# Changing a nanobody against a Bacillales LytTR-type protein

Target, an HTH LytTR-type domain-containing protein from Bacillales (possibly one domain of it): MNLIAQHPYIKVEKKVEGLSQVVIEIDRVIYLYQDKVVTQHREFPIQIVRDFSFREIANEGGMLYLHSTRGVFAYTVKTSPEAFISAYKSHFK

Starting nanobody: QLQLVESGGGLVQAGGSMRLSCAASRNIITFITGWHRQAPGKQRELVAKIIAGYIDYADSVKGRFTISRDNTKNTVYLQMNSLKVEDTAVYYCAARDFLKDFSYWGQGTQVTVSS

In silico complex, binder last:
Amino acid sequence: MNLIAQHPYIKVEKKVEGLSQVVIEIDRVIYLYQDKVVTQHREFPIQIVRDFSFREIANEGGMLYLHSTRGVFAYTVKTSPEAFISAYKSHFK
Amino acid sequence: QLQLVESGGGLVQAGGSMRLSCAASRNIITFITGWHRQAPGKQRELVAKIIAGYIDYADSVKGRFTISRDNTKNTVYLQMNSLKVEDTAVYYCAARDFLKDFSYWGQGTQVTVSS
């Protein structure tokens, strides 16, 4: 499959260590291929992907939204996904 | 699966430079790749990583070390400048196949910085 773009996102998890909770960030990547979008636990055939949008919250970070026929999926990003979104739009819109 | 082979380690004077290489047995463009190190009696620590084209450095090496990747050679590099005695460690190349949740490690290469 031909990789078009990729962008890092994080999964925030709580771990119990002794008597306290620790918040950790797990590195993940979203991949855009010619025929699909792939994340850690999901594959989206490109035909069901409607759009991507970004809501900036702080310091170039925020929420990347995948709009699909199966719902909206949100990914926490620490850097602006503008290049990723532009790659999607230029290849499929 | 994926094999990683480090090279370039050895003995160097403080203030000197050294370049480490990590050859991968296949294409690694979609992997999270990087370098870790372990000094005697210490835990292994992240030195630098590349994730989806973005680079992250440990604070202790910022400005002195540069990670890079040549996708045509399936090779990750660590350029180490202004070396200090505290940089002495075994350096490991690591790659994580994000989709398969596996981490692959090289055998390690010794870097020894003498004063």

The site comprises the target's strand residues Q6, H7, P8, D27, V29 and Y31, along with T39 and the loop residues Q40 and T79. Numbering runs sequentially along each chain and follows no antibody scheme.

All three of the nanobody's binding loops take part. In CDR1, I29 and T30 make backbone hydrogen bonds to target Q6 and Y31, respectively. In CDR2, K49 forms a salt bridge with target D27, while I51, A52 and Y54 gather around target P8. In CDR3, F98 lies against target Y31, T39 and Q40.

Nothing here has been measured: the structures and the effects on binding are all a model's predictions. Each trial changes the parent, meaning the best nanobody so far.

## Trial 1: A52->V and Y54->S

Together, the CDR2 changes A52->V and Y54->S are predicted to be strongly deleterious. In the parent, A52 nestles among target Q6, H7, P8 and V29, and Y54 rests on H7, P8 and T79. The variant cannot be placed reliably on the target. Valine may crowd a tight spot, or serine may give up needed packing.

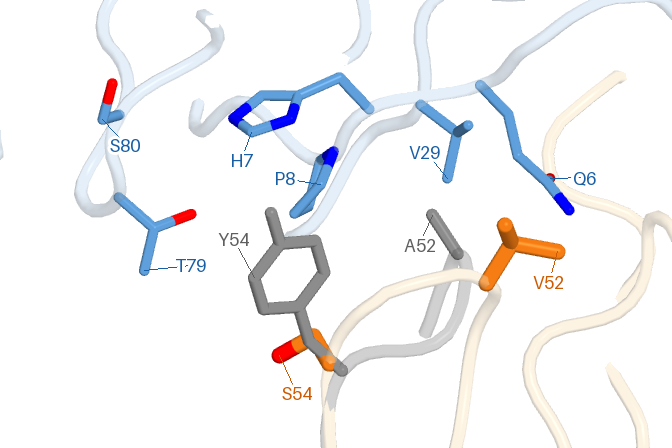
A52->V and Y54->S overlaid on the parent near target Q6, H7, P8, V29 and T79, with old side chains gray, new ones orange and target residues blue. In every panel, a dashed line is a polar contact in that particular model; the text counts only contacts that most of the models share.

## Trial 2: A52->V and F102->T

Pairing A52->V with F102->T in CDR3 is predicted to destabilize the complex severely. No dependable arrangement emerges. F102 has no consistent target contact, so suspicion falls on the closely surrounded position 52, although the phenylalanine could be supporting its own loop.

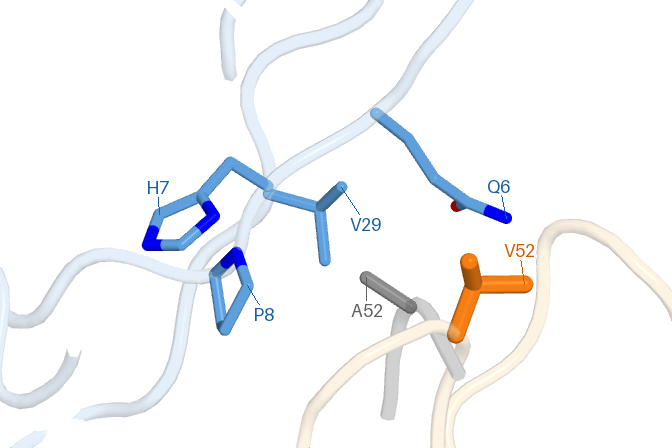
A52->V beside target Q6, H7, P8 and V29.

## Trial 3: I32->K

The CDR1 change I32->K is predicted to boost binding greatly. Isoleucine only grazes target D27 and V29, whereas lysine forms a salt bridge with D27, the acid that binder K49 already engages. Trading an underused hydrophobic group for a complementary charge probably explains the gain.

Elsewhere, binder F98 gains contact with target D27. Binder I51 loses target V29, binder Y54 loses target H7, and binder R96 gives up its hydrogen bond to the D27 backbone. The K32 design becomes the parent.

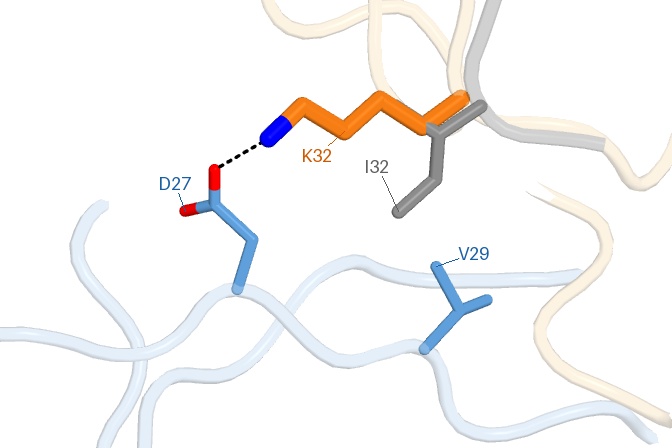
I32->K beside target D27 and V29.

## Trial 4: K49->Y and A52->K

A sharp fall in binding is predicted for K49->Y with A52->K, and the variant has no trustworthy placement. Tyrosine cannot reproduce K49's salt bridge with target D27, while lysine at 52 brings a long, charged chain to where a methyl group meets target P8 and V29. Either could be responsible.

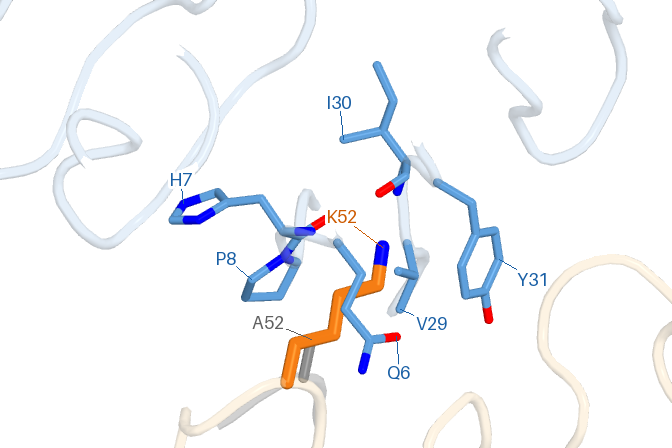
A52->K overlaid on the parent, near target Q6, H7, P8, V29 and Y31.

## Trial 5: I51->V and L99->F

The combination of I51->V in CDR2 and L99->F in CDR3 is predicted to be highly damaging. The parent's I51 touches target P8 and D27, and its L99 leans on target Y31. Both replacements stay hydrophobic, yet the model finds no convincing complex. The contacts do not explain so large a loss.

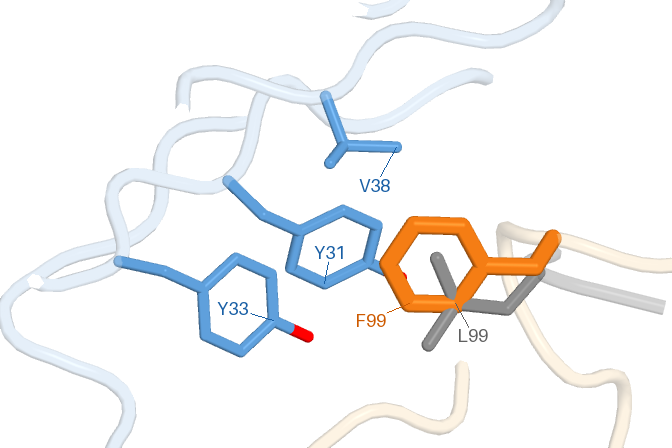
L99->F overlaid on the parent, near target Y31, Y33 and V38.

## Trial 6: K32->R and A52->V

Making K32->R alongside A52->V is predicted to diminish binding drastically, leaving the nanobody's position uncertain. Arginine keeps the charge that pairs with target D27, but its broader tip may fit differently. Since valine again adds bulk beside target P8 and V29, arginine cannot be judged separately.

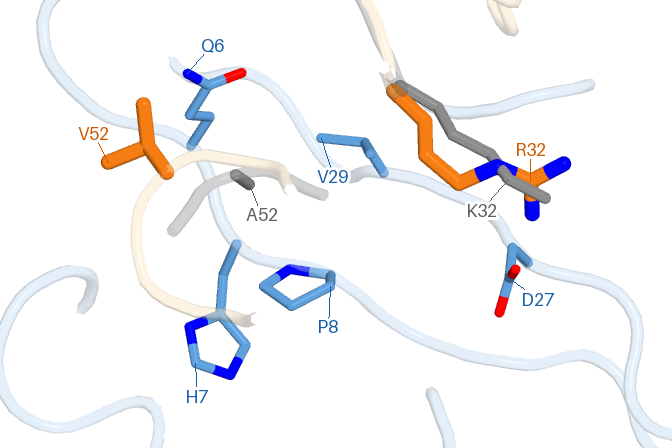
K32->R and A52->V overlaid on the parent, near target Q6, H7, P8, D27 and V29.

## Trial 7: T30->R and F98->W

With T30->R in CDR1 and F98->W in CDR3, the complex is predicted to be far less stable. The parent's T30 lies against target Y31 and makes a backbone hydrogen bond to it, while F98 spans target D27, R28, V29 and Y31. Larger side chains might overcrowd this shared patch, but there is no reliable structure to confirm that.

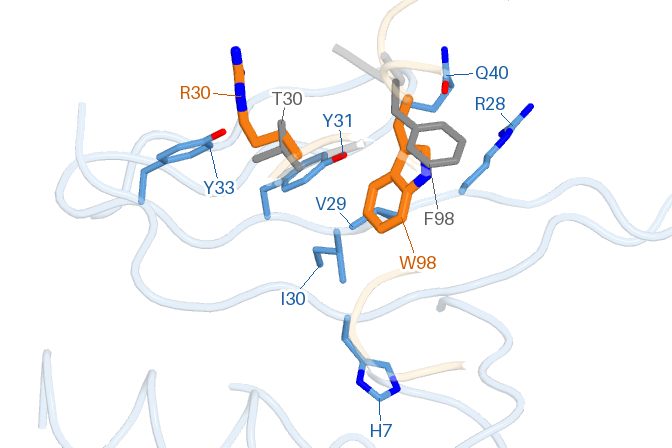
T30->R and F98->W overlaid on the parent, near target H7, R28, V29, Y31, Y33 and Q40.

## Trial 8: A52->Y and F98->T

A52->Y plus F98->T is predicted to be very deleterious, and no clear binding mode remains. A large ring enters alanine's place by target P8, while another disappears from the stretch between target D27 and Y31. Crowding and lost packing are both plausible causes.

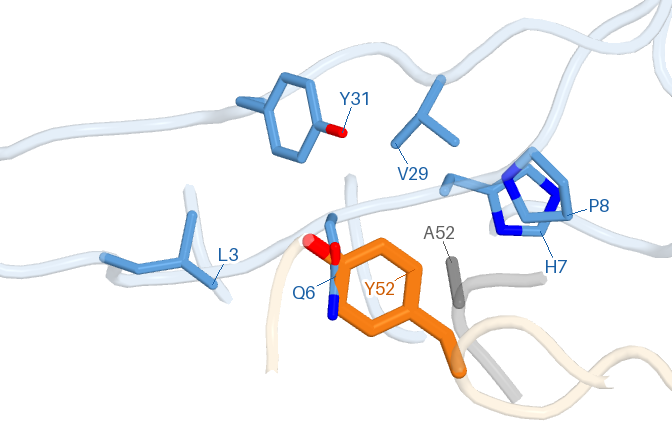
A52->Y overlaid on the parent, near target L3, Q6, H7, P8, V29 and Y31.

## Trial 9: L99->Y

On its own, L99->Y is predicted to diminish binding substantially. Leucine's packing against target Y31 is lost, and the tyrosine merely brushes target Y33. A new contact between binder I29 and target L3 does not compensate. The polar hydroxyl may keep the ring from settling where leucine sits.

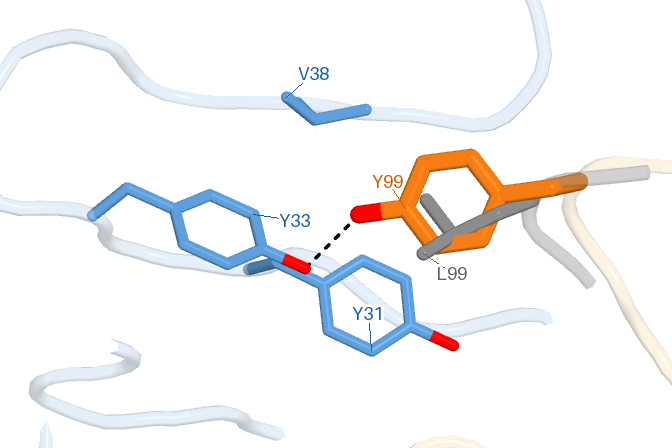
L99->Y beside target Y31, Y33 and V38.

## Trial 10: A52->Q

The single change A52->Q is predicted to be severely damaging. The model can no longer seat the nanobody with confidence, and this time position 52 alone is responsible. The space among target Q6, H7, P8 and V29 appears too small even for a flexible longer chain.

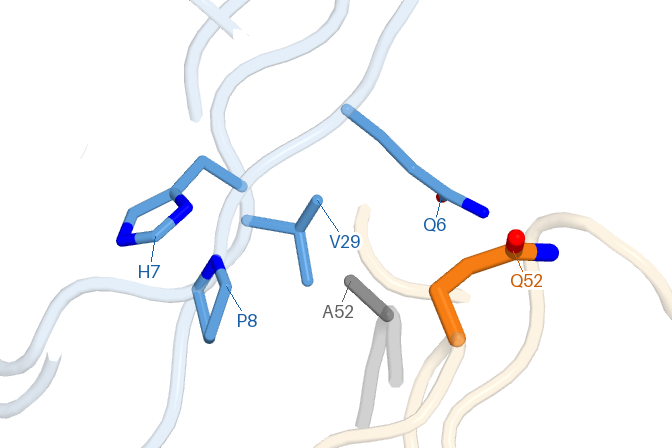
A52->Q overlaid on the parent, near target Q6, H7, P8 and V29.

## Trial 11: I51->D

I51->D is predicted to destabilize the complex greatly, with no well-defined arrangement left. Isoleucine offers a nonpolar surface to target P8 and D27. Aspartate would remove that surface and set a negative charge beside D27, probably repelling it.

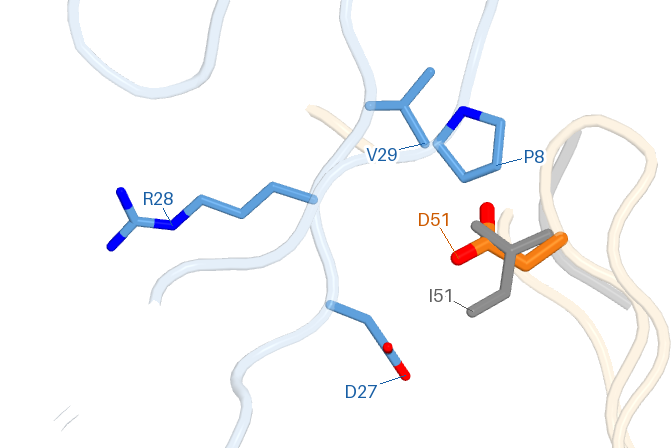
I51->D overlaid on the parent, near target P8, D27, R28 and V29.

## Trial 12: I51->Y and D101->N

The prediction for I51->Y with D101->N is strongly deleterious, and the variant's placement is unresolved. D101 in CDR3 only skims target Q40, so a bulky ring between target P8 and D27 seems the likelier problem. An effect of removing D101's charge cannot be excluded.

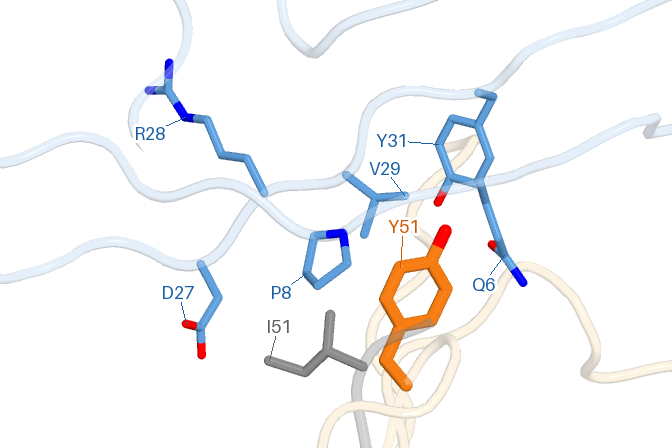
I51->Y overlaid on the parent, near target Q6, P8, D27, R28, V29 and Y31.

## Trial 13: L99->S

Binding is predicted to diminish steeply with L99->S, which yields no credible complex. Short, polar serine presumably cannot replace the hydrophobic surface that leucine lays against the ring of target Y31.

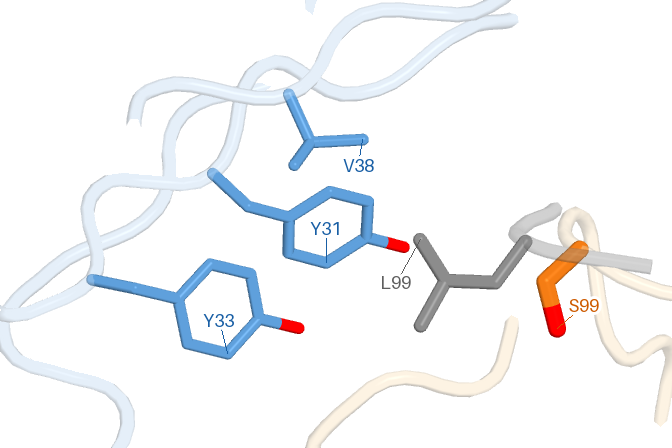
L99->S beside target Y31, Y33 and V38.

## Trial 14: L99->F

Taken alone, L99->F is predicted to be roughly neutral. Phenylalanine keeps the contact with target Y31 and extends to V38, T39 and Q40. Its binder neighbor F98 gains a backbone hydrogen bond to target Q40 but loses its packing on Y31, so gains and losses may cancel. The contrast with tyrosine suggests that a ring fits here if it is nonpolar. The parent keeps L99.

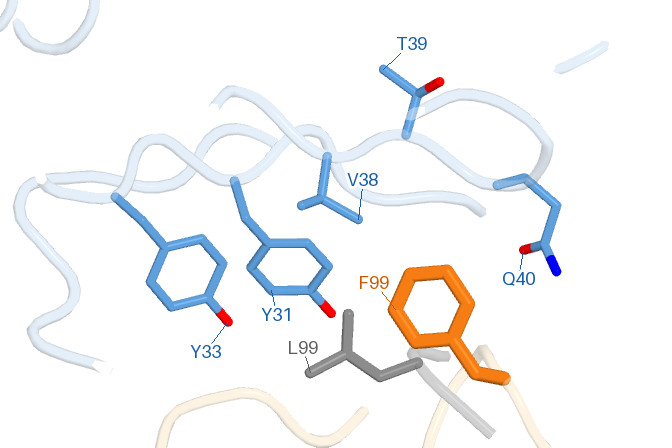
L99->F beside target Y31, Y33, V38, T39 and Q40.

## Trial 15: A52->H

A52->H is predicted to be highly deleterious, and the nanobody finds no definite seat. Histidine's rigid ring probably demands more room than target Q6, H7, P8 and V29 allow, in keeping with the other enlargements of this alanine.

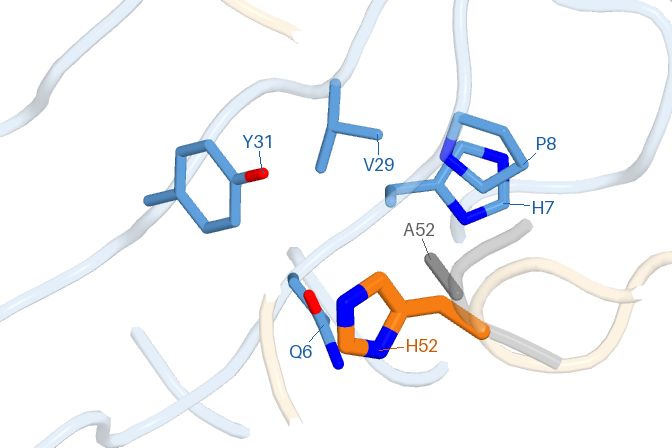
A52->H overlaid on the parent, near target Q6, H7, P8, V29 and Y31.

## Trial 16: F98->Y

Adding a hydroxyl through F98->Y is predicted to diminish binding. The ring still covers target D27, R28, V29 and Y31, and the residue gains a hydrogen bond to the D27 backbone. However, binder A52 loses contact with target V29. The new bond may not repay that loss and the cost of stripping water from the hydroxyl.

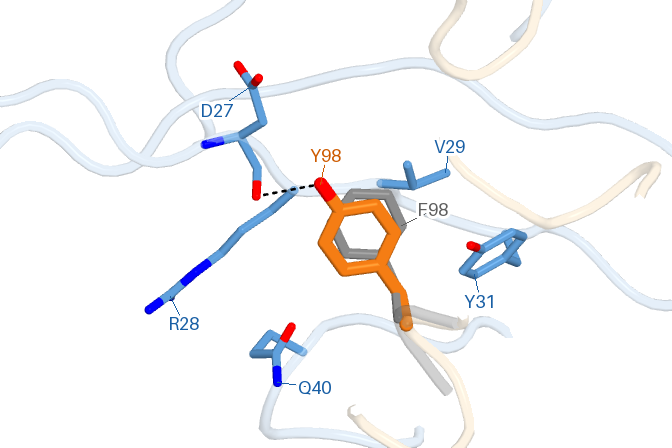
F98->Y beside target D27, R28, V29, Y31 and Q40.

## Trial 17: Y54->L

The CDR2 change Y54->L is predicted to destabilize the complex. Leucine touches target P8 and T79 just as tyrosine does, so the contacts alone give no explanation. Aromatic rings often stack well on proline, an interaction leucine may not match.

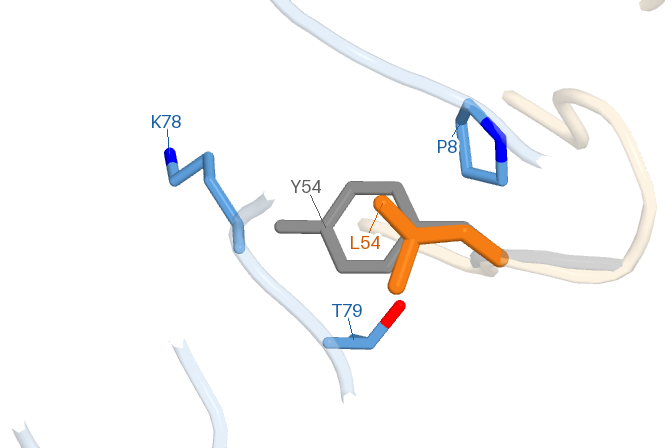
Y54->L beside target P8, K78 and T79.

## Trial 18: I29->V and I51->V

Together, I29->V in CDR1 and I51->V in CDR2 are predicted to be beneficial. Binder V29 retains the backbone hydrogen bond to target Q6, and V51 still meets target P8 and D27. Slightly smaller branched side chains may ease the fit, but the unchanged contacts reveal no cause, and neither change can take sole credit. Both are carried into the new parent.

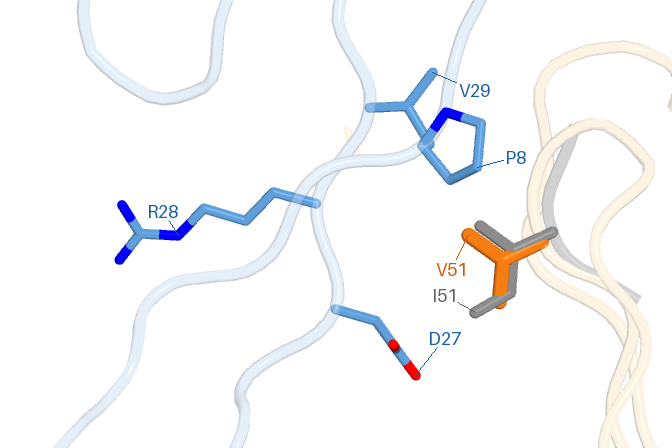
I51->V beside target P8, D27, R28 and V29.

## Trial 19: A52->V and L99->F

Combining A52->V with L99->F is predicted to be very damaging, with no reliable complex to inspect. Phenylalanine beside target Y31 is tolerated in trial 14, which points to valine crowding target Q6, H7, P8 and V29. Yet this variant also pairs V51 with F99, as trial 5 does, so that combination may contribute.

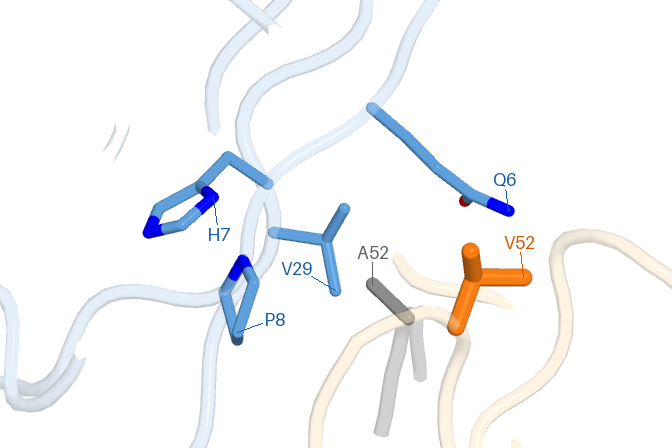
A52->V overlaid on the parent, near target Q6, H7, P8 and V29.

## The final design: I29->V, I32->K and I51->V

The best design comes from trial 18. Its interface is modelled with confidence, and it is predicted to bind far better than the starting nanobody.

Final sequence: QLQLVESGGGLVQAGGSMRLSCAASRNIVTFKTGWHRQAPGKQRELVAKIVAGYIDYADSVKGRFTISRDNTKNTVYLQMNSLKVEDTAVYYCAARDFLKDFSYWGQGTQVTVSS

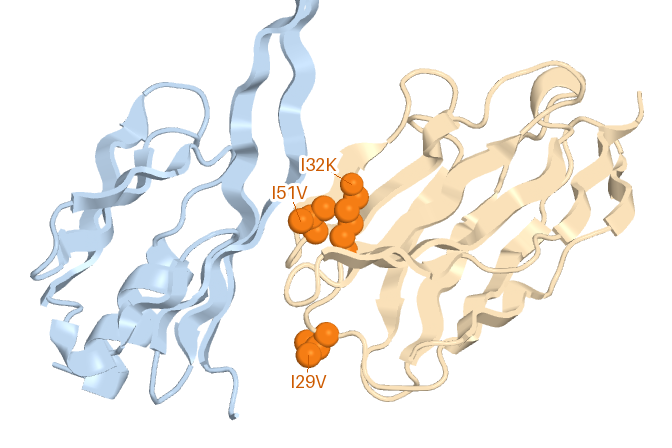
The whole final complex, with the target pale blue, the binder pale orange and the side chains from I29->V, I32->K and I51->V as orange spheres.

## What this target wants from a binder

The predictions favor positive charge at target D27, supplied by binder K32 and K49, with close packing around it. Near target P8, they favor a compact hydrophobic residue at binder position 51, a tiny alanine at 52 and tyrosine over leucine at 54. Around target Y31, they favor phenylalanine at binder position 98 and a sizeable nonpolar residue at 99, most dependably leucine. Binder V29 and T30 add backbone hydrogen bonds to target Q6 and Y31.

The changes to avoid, by these predictions, are extra bulk at 52, an acid at 51, serine or tyrosine at 99, and a hydroxyl on the ring at 98. Pairing V51 with F99 also calls for caution, since changes that look acceptable in separate designs need not work together.